# A nanobody against a tRNA-binding domain-containing protein

An arginine on a loop, with a lysine right beside it, was the most distinctive residue of this site on a tRNA-binding domain-containing protein. The neighboring strands offered nonpolar side chains and another lysine.

Target sequence: MESQDKNLELIQFADFLKVEIRVGTIVSVEDYPEARKPAYKLTIDFGELGVKKSSAQITDRYPKETLLGKQVIAVVNFPKKQIGKFISEVLTLGLPDENGHVVLLEPTYKIPNGGRLF

Starting nanobody (VHH): AVQLQASGGGFVQPGGSLRLSCAASGFTVRFVYMGWFRQAPGKEREFVSYIPAGGDATYYEDSVKGRFTISRDNSKNTVYLQMNSLRAEDTATYYCAATLLFAGLESPEAYDYWGQGTQVTVSS

Folding the sequences together gives this model.
């Protein structure tokens, strides 16, 4: 197979399906004062999958009030991770800008909560 | 497979310098958060520094700020910790780690992938 010259490890359809990536809507945003850098605790509604919690260092780009009702993209099938007293239930996805600040992912149009990324 | 290999530790006199390396395979260091932690005997693993995915907004534990510099070389898929003005209290095993999280990055519990440690000993 000649495609390995770019250091990408190729995957199969079944590999992609292992990662459950869903759309949710932020329904609560709280400051995370226990964090050494400014961060938010997010509560996210994933529809039939239920309400899940995540934390994010996104205060540089996102005033708290702009986040309520925003849709985000998250991986929902990682094991829960306890960080201090906070239990992170999903991995909210983002991309770094040119300064390393996280930009959230969202659908270009609103869709039902729990929609699966394909 | 995901693998992190830390190296570059050694013995050094107070005021000396060392550069630690953390070579990654199985993922691209530019696209994850990479951190350095250290552990002295009988102590908990403590945060040293992290470098964000895709950027240079680095963060340091207060006692190393100004002395240590974390950096990334994307062409070698490697993260470095340049340690200058070393002190006896910097003696520890140093670990590199990786995570996809972008919160709680000062906590070891936030990191899923860990390298084996490299020993740094600062003594006169």
């Amino acid at each position: 197979m000649e495609s390995q010259d770019k250091n990408l490890e190729l995957i199969q359809f079944a590999d992609f399906l292992k990662v459950e990536i869903r759309v949710g809507t932020i329904v609560s945003v709280e400051d995370y004062p226990e964090a050494r850098k400014p961060a938010y605790k997010l509560t996210i509604d994933f529809g039939e999958l239920g309400v899940k919690k995540s934390s994010a260092q996104i205060t540089d780009r996102y005033p708290k009030e702009t986040l309520l009702g925003k849709q985000v993209i998250a991986v929902v099938n990682f094991p829960k991770k306890q960080i201090g007293k906070f239990i992170s239930e999903v991995l909210t996805l983002g991309l770094p800008d040119e300064n390393g600040h996280v930009v959230l992912l969202e659908p270009t149009y609103k869709i039902p909560n729990g929609g699966r990324l394909f | 497979a995901v693998q992190l290999q830390a190296s570059g530790g050694g013995f050094v006199q107070p005021g000396g310098s060392l550069r630690l390396s953390c070579a990654a395979s199985g993922f691209t260091v530019r696209f994850v958060y990479m951190g350095w932690f250290r552990q002295a005997p009988g102590k908990e693993r403590e945060f040293v520094s992290y470098i964000p995915a895709g950027g240079d907004a680095t963060y340091y534990e207060d006692s190393v700020k100004g002395r240590f510099t974390i950096s990334r070389d994307n062409s070698k898929n490697t993260v470095y910790l340049q340690m200058n003005s070393l002190r006896a209290e910097d003696t520890a095993t140093y670990y590199c780690a990786a995570t996809l999280l972008f919160a709680g990055l000062e906590s070891p519990e936030a990191y899923d992938y860990w390298g084996q440690g490299t020993q740094v000993t600062v003594s006169s």

All structures were computed, and every effect on binding came from a calculated interface score rather than an experiment. Numbering is sequential along each chain, not an antibody scheme, and residues are the binder's unless marked as the target's.

In the starting model, F102 of CDR3 lay against target A56, I58, T92, L93 and V102, while D112 formed a salt bridge with target K81. Y59 of CDR2 rested on the basic pair, target R36 and K37. Each variant was built on, and compared with, the best design so far, called the working design.

## CDR2 and the basic loop

G54I, in CDR2, was predicted to be harmful. The glycine had only grazed target P96 and D97, and with isoleucine the complex could not be modelled reliably. The loop may have needed glycine's small size or flexibility.

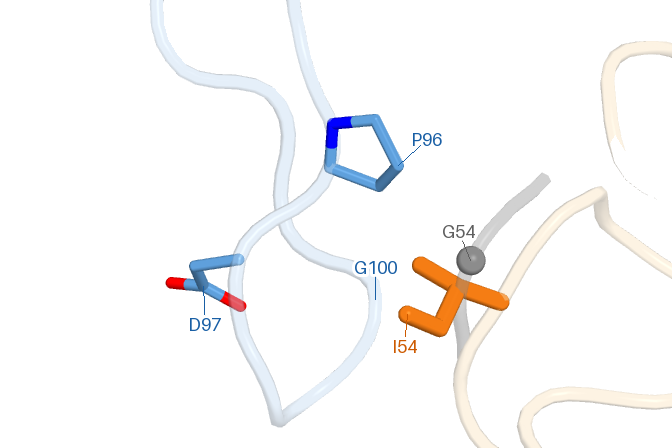
G54I near target P96, D97 and G100, with the old residue gray, the new one orange and the target's residues blue. Only one of the repeated predictions is pictured each time, with dashes for its possible hydrogen bonds; the text follows the consensus of the predictions, so the two can differ.

Y59D was predicted to bind better and entered the working design. Aspartate still lay against target R36 and K37, but added a salt bridge to the arginine. Framework residues also engaged that arginine, Y60 through a backbone hydrogen bond and D62 through a salt bridge. These gains apparently outweighed bringing the positive K65 close to it.

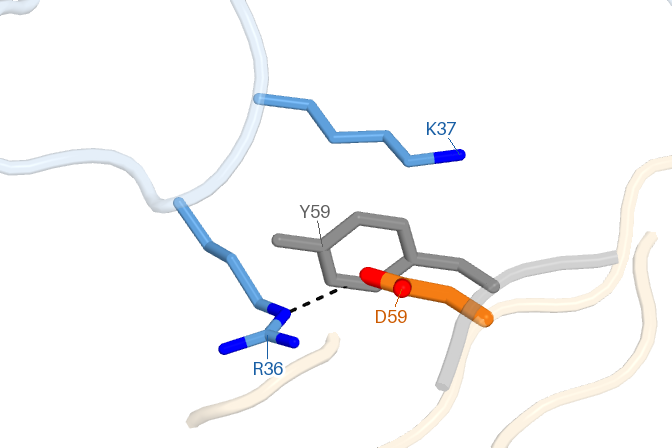
Y59D beside target R36 and K37.

Y50F, also in CDR2, was inferior by the score. The tyrosine, initially hydrogen-bonded to target Q57, by now only brushed target K37 and Q57. Phenylalanine packed against the lysine, which seemingly did not make up for removing a hydroxyl from polar surroundings.

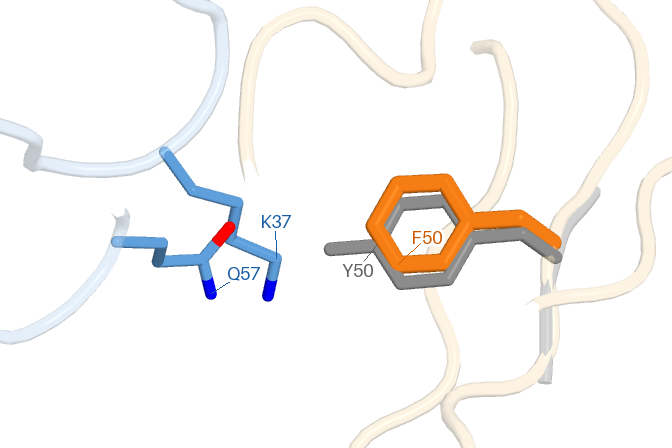
Y50F with target K37 and Q57.

## CDR3 and the neighboring CDR2 surface

A103D, in CDR3, was predicted to destabilize the complex severely. Alanine had fitted against target S55 and A56. Aspartate kept those contacts, hydrogen-bonded to the serine and reached target Q57, while D59 gained a salt bridge to target K37. The likely cost was stripping water from a carboxylate in a snug, uncharged spot.

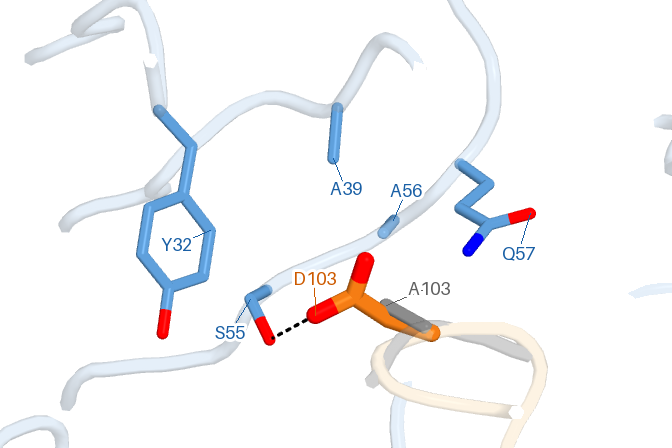
A103D among target Y32, A39, S55, A56 and Q57.

With D59I, the nanobody was predicted to bind far worse. Isoleucine could not form the salt bridge and scarcely reached target R36 and K37. The arginine also lost its packing with framework F47 and its hydrogen bond to Y60, suggesting that the aspartate had organized the whole patch.

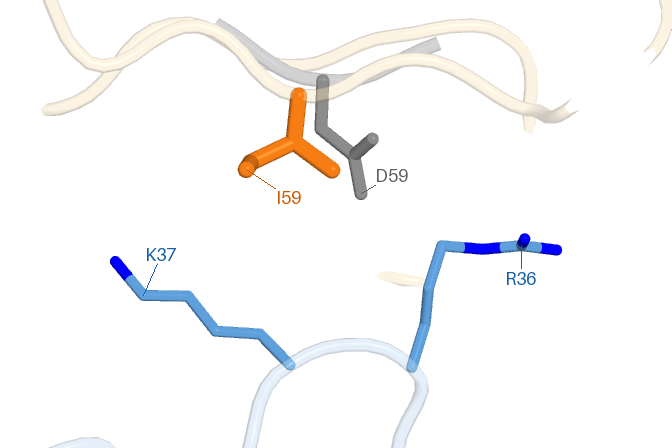
D59I next to target R36 and K37.

The paired CDR3 change E106Y/E109Q was predicted to be harmful. E106 had packed against target R36 and hydrogen-bonded to its backbone, whereas tyrosine simply leaned on target R36 and K37. Position 109, formerly in marginal contact, now met target I83 and bonded to the backbone of target G84. Meanwhile D59 switched its salt bridge from target R36 to K37, and Y60 lost its hydrogen bond. Neither change could be blamed alone.

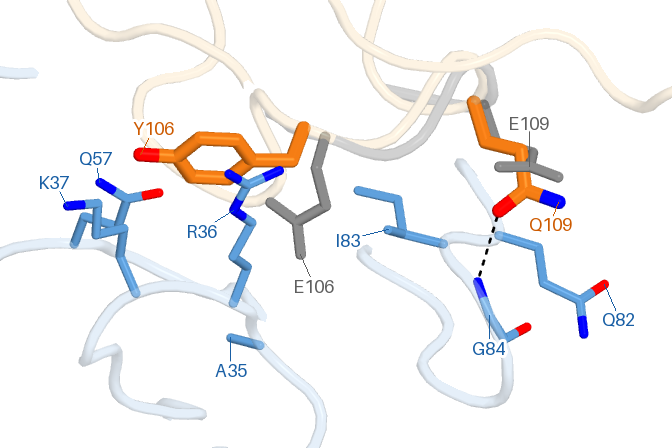
E106Y/E109Q with target residues including R36, K37, I83 and G84.

By the score, T99W was far inferior. This CDR3 threonine had only skimmed target K81, and the tryptophan variant yielded no dependable binding pose. The bulky ring may have disturbed the loop's shape, though no contacts were available to show it.

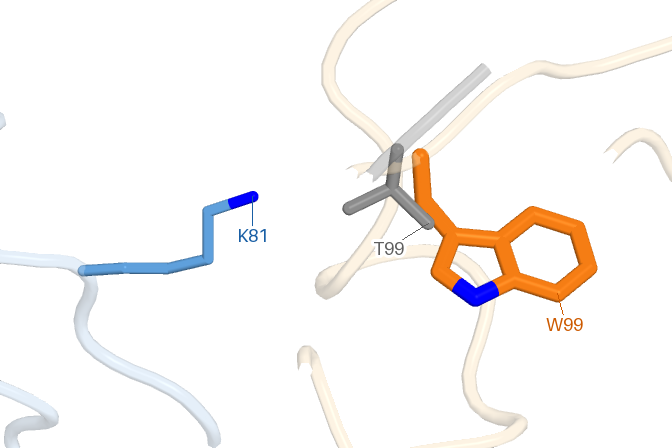
T99W near target K81.

L101P was predicted to be very harmful. Leucine had rested on target K81, while proline made only faint contact with target L91 and T92. Its neighbors shifted: L100 picked up target F78, and F102 moved onto target K81 and L91, giving up target A56 and I58 and its backbone hydrogen bond with target Q57. Proline's constrained backbone probably bent CDR3 out of register.

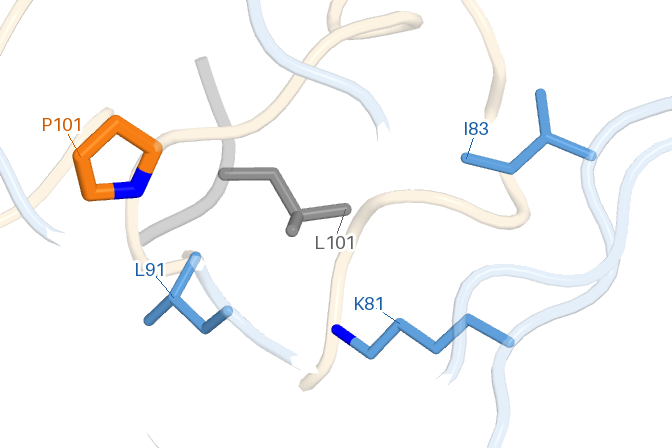
L101P with target K81, I83 and L91.

Worse binding was predicted for E106W. Tryptophan spread across target A35, R36, K37 and Q57 but lacked glutamate's hydrogen bond to the arginine's backbone. D59 again traded its salt bridge for one with target K37, and F47 and Y60 lost their contacts with the arginine. Both variants with an aromatic residue at 106 thus disrupted the same polar network, which broader packing apparently could not replace.

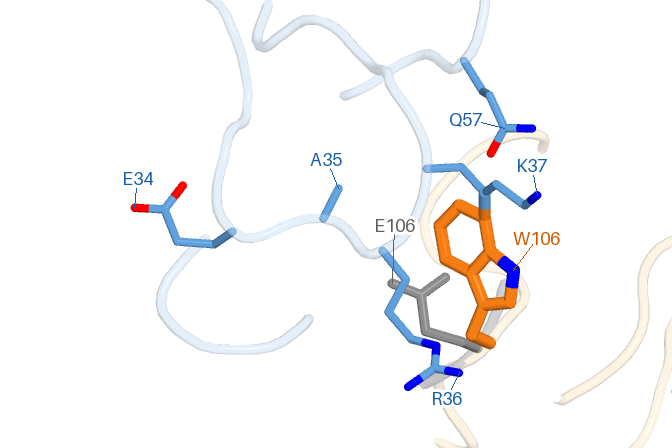
E106W beside target E34, A35, R36, K37 and Q57.

G55E, in CDR2, was predicted to destabilize the complex. Glycine had hardly reached target G100, and glutamate settled against target N99 and G100. The added contacts did not explain the loss.

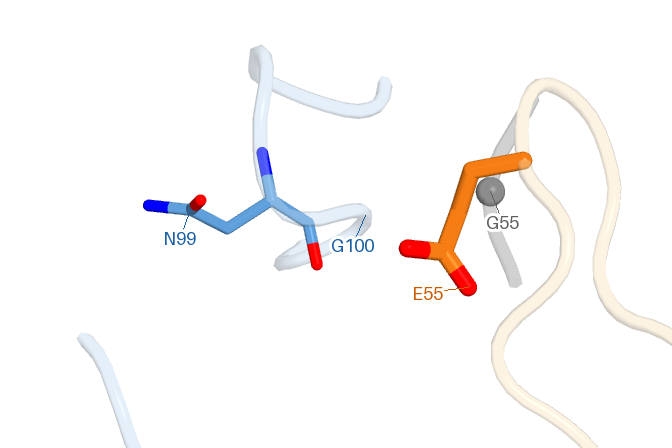
G55E near target N99 and G100.

The conservative CDR3 change D112E was inferior by the score. The salt bridge with target K81 survived, but the hydrogen bond from that lysine to the A110 backbone disappeared. The longer acid plausibly held the lysine where it could not serve both partners.

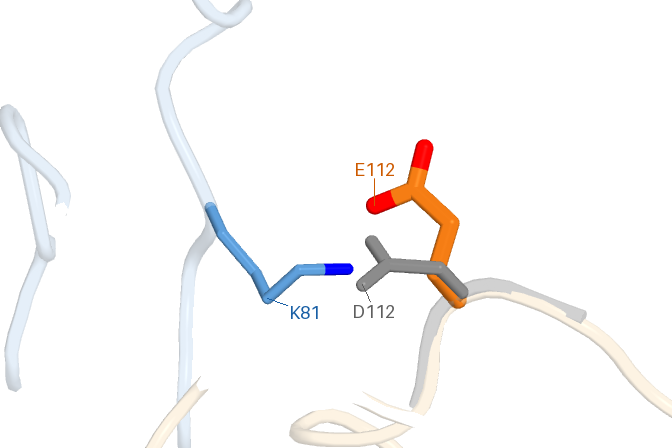
D112E with target K81.

L101M was predicted to stabilize the complex and joined Y59D in the working design. Methionine retained leucine's contact with target K81 and extended to target I83 and L91, while F102 gained packing against target L104. A flexible, unbranched side chain seemed to follow this nonpolar surface more closely, without proline's backbone restriction.

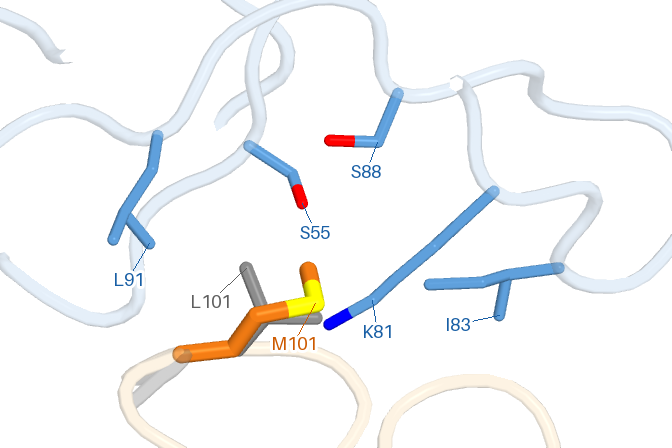
L101M among target S55, K81, I83, S88 and L91.

## The CDR2 positions facing the basic loop

Y50F, retested with M101 present, was again predicted to bind worse. Tyrosine's light contact with target K37 and Q57 gave way to no lasting contact, and target R36 gained a salt bridge with E61 while losing the one with D59. Since phenylalanine lost whether or not it packed, the hydroxyl probably mattered, perhaps indirectly.

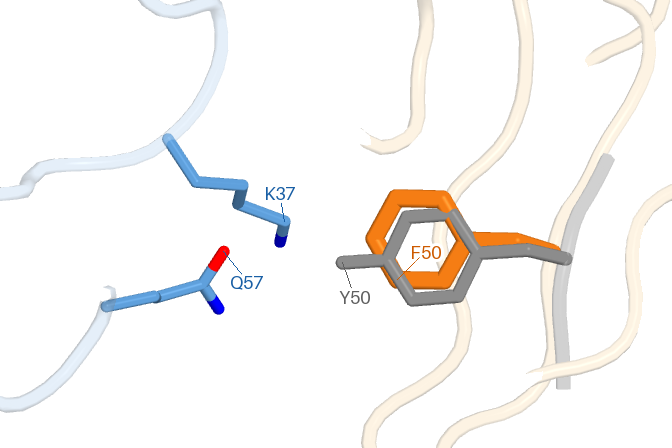
Y50F shown with target K37 and Q57.

The reversion D59Y was predicted to be harmful. Tyrosine still lay against target K37, but target R36 lost its salt bridges with positions 59 and 62, along with its contacts to F47 and Y60. Together with the isoleucine result, this pointed to a need for negative charge at 59.

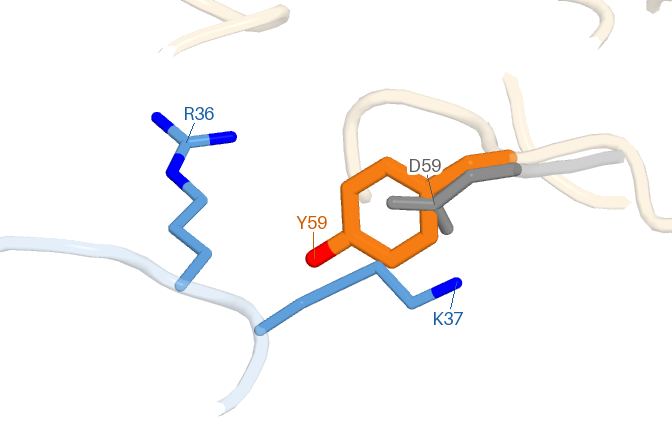
D59Y beside target R36 and K37.

## The CDR3 tip and CDR1

F102Y/G104M was superior by the score, and both changes were carried forward. Tyrosine preserved the packing against target A56, I58, T92 and V102 and the backbone pairing with target Q57. It gave up target L93 and L104 but added a hydrogen bond to the backbone of target T92. Methionine, replacing a glycine with no persistent contact, reached target Y32, E34, A35 and I83. The hydrogen bond, the new packing or both could have supplied the gain, as neither change was tested alone.

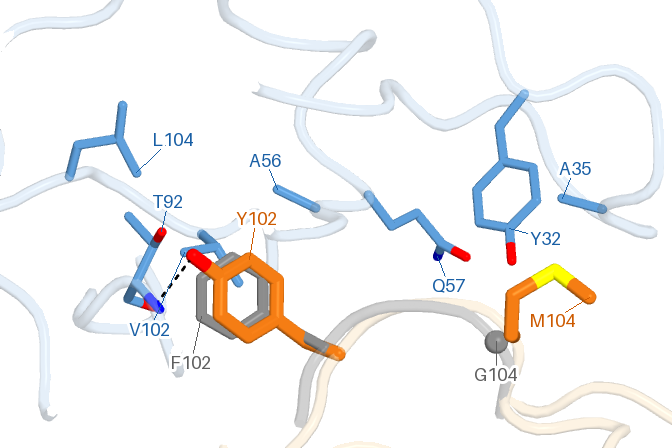
F102Y/G104M with target residues including Y32, A35, A56, Q57 and T92.

F27H, in CDR1, was predicted to destabilize the complex. Neither side chain held a steady contact with the target. K65 moved close to the like-charged target R36, but the contacts offered no clear link between that shift and the change.

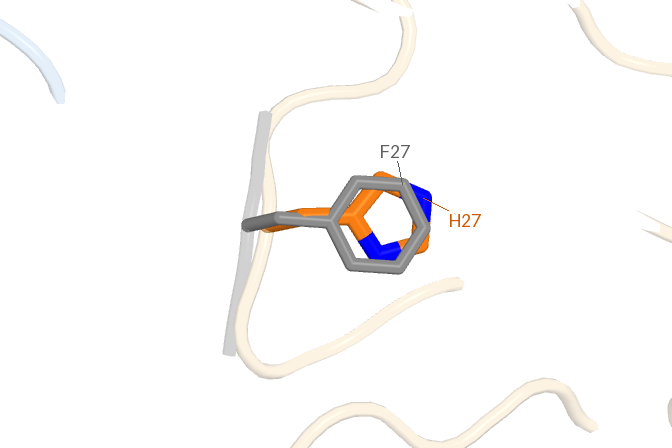
F27H, with no target residue close enough to be drawn.

## The whole interface

The best design overall carried Y59D/L101M/F102Y/G104M. Its interface was modelled with confidence, and it was predicted to bind far better than the starting nanobody.

Final sequence: AVQLQASGGGFVQPGGSLRLSCAASGFTVRFVYMGWFRQAPGKEREFVSYIPAGGDATDYEDSVKGRFTISRDNSKNTVYLQMNSLRAEDTATYYCAATLMYAMLESPEAYDYWGQGTQVTVSS

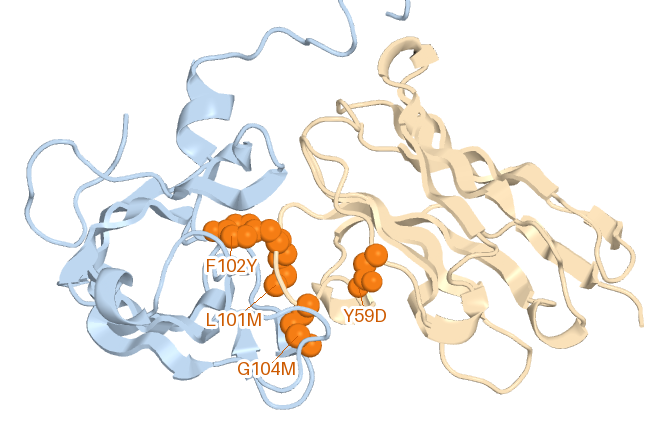
The final complex, with the target pale blue, the binder pale orange and side chains that differ from the start as orange spheres.

Around target R36, the predictions favored an acidic network: aspartate at 59, supported by D62, E106, the Y60 backbone and packing from F47. Across the strands, they favored a largely nonpolar CDR3, with L100, a flexible methionine at 101, an aromatic ring at 102 and a small alanine at 103. Tyrosine at 102 and methionine at 104 were favored as a pair, and the short acid D112 suited target K81.

They disfavored charge at 103, proline at 101, tryptophan at 99 or 106, neutral replacements for D59 and removal of the Y50 hydroxyl, as well as the changes tried at F27, G54 and G55. Extra contact was predicted to be helpful only where the network around target R36 and the backbone pairing with target Q57 stayed intact, and even then it was no guarantee.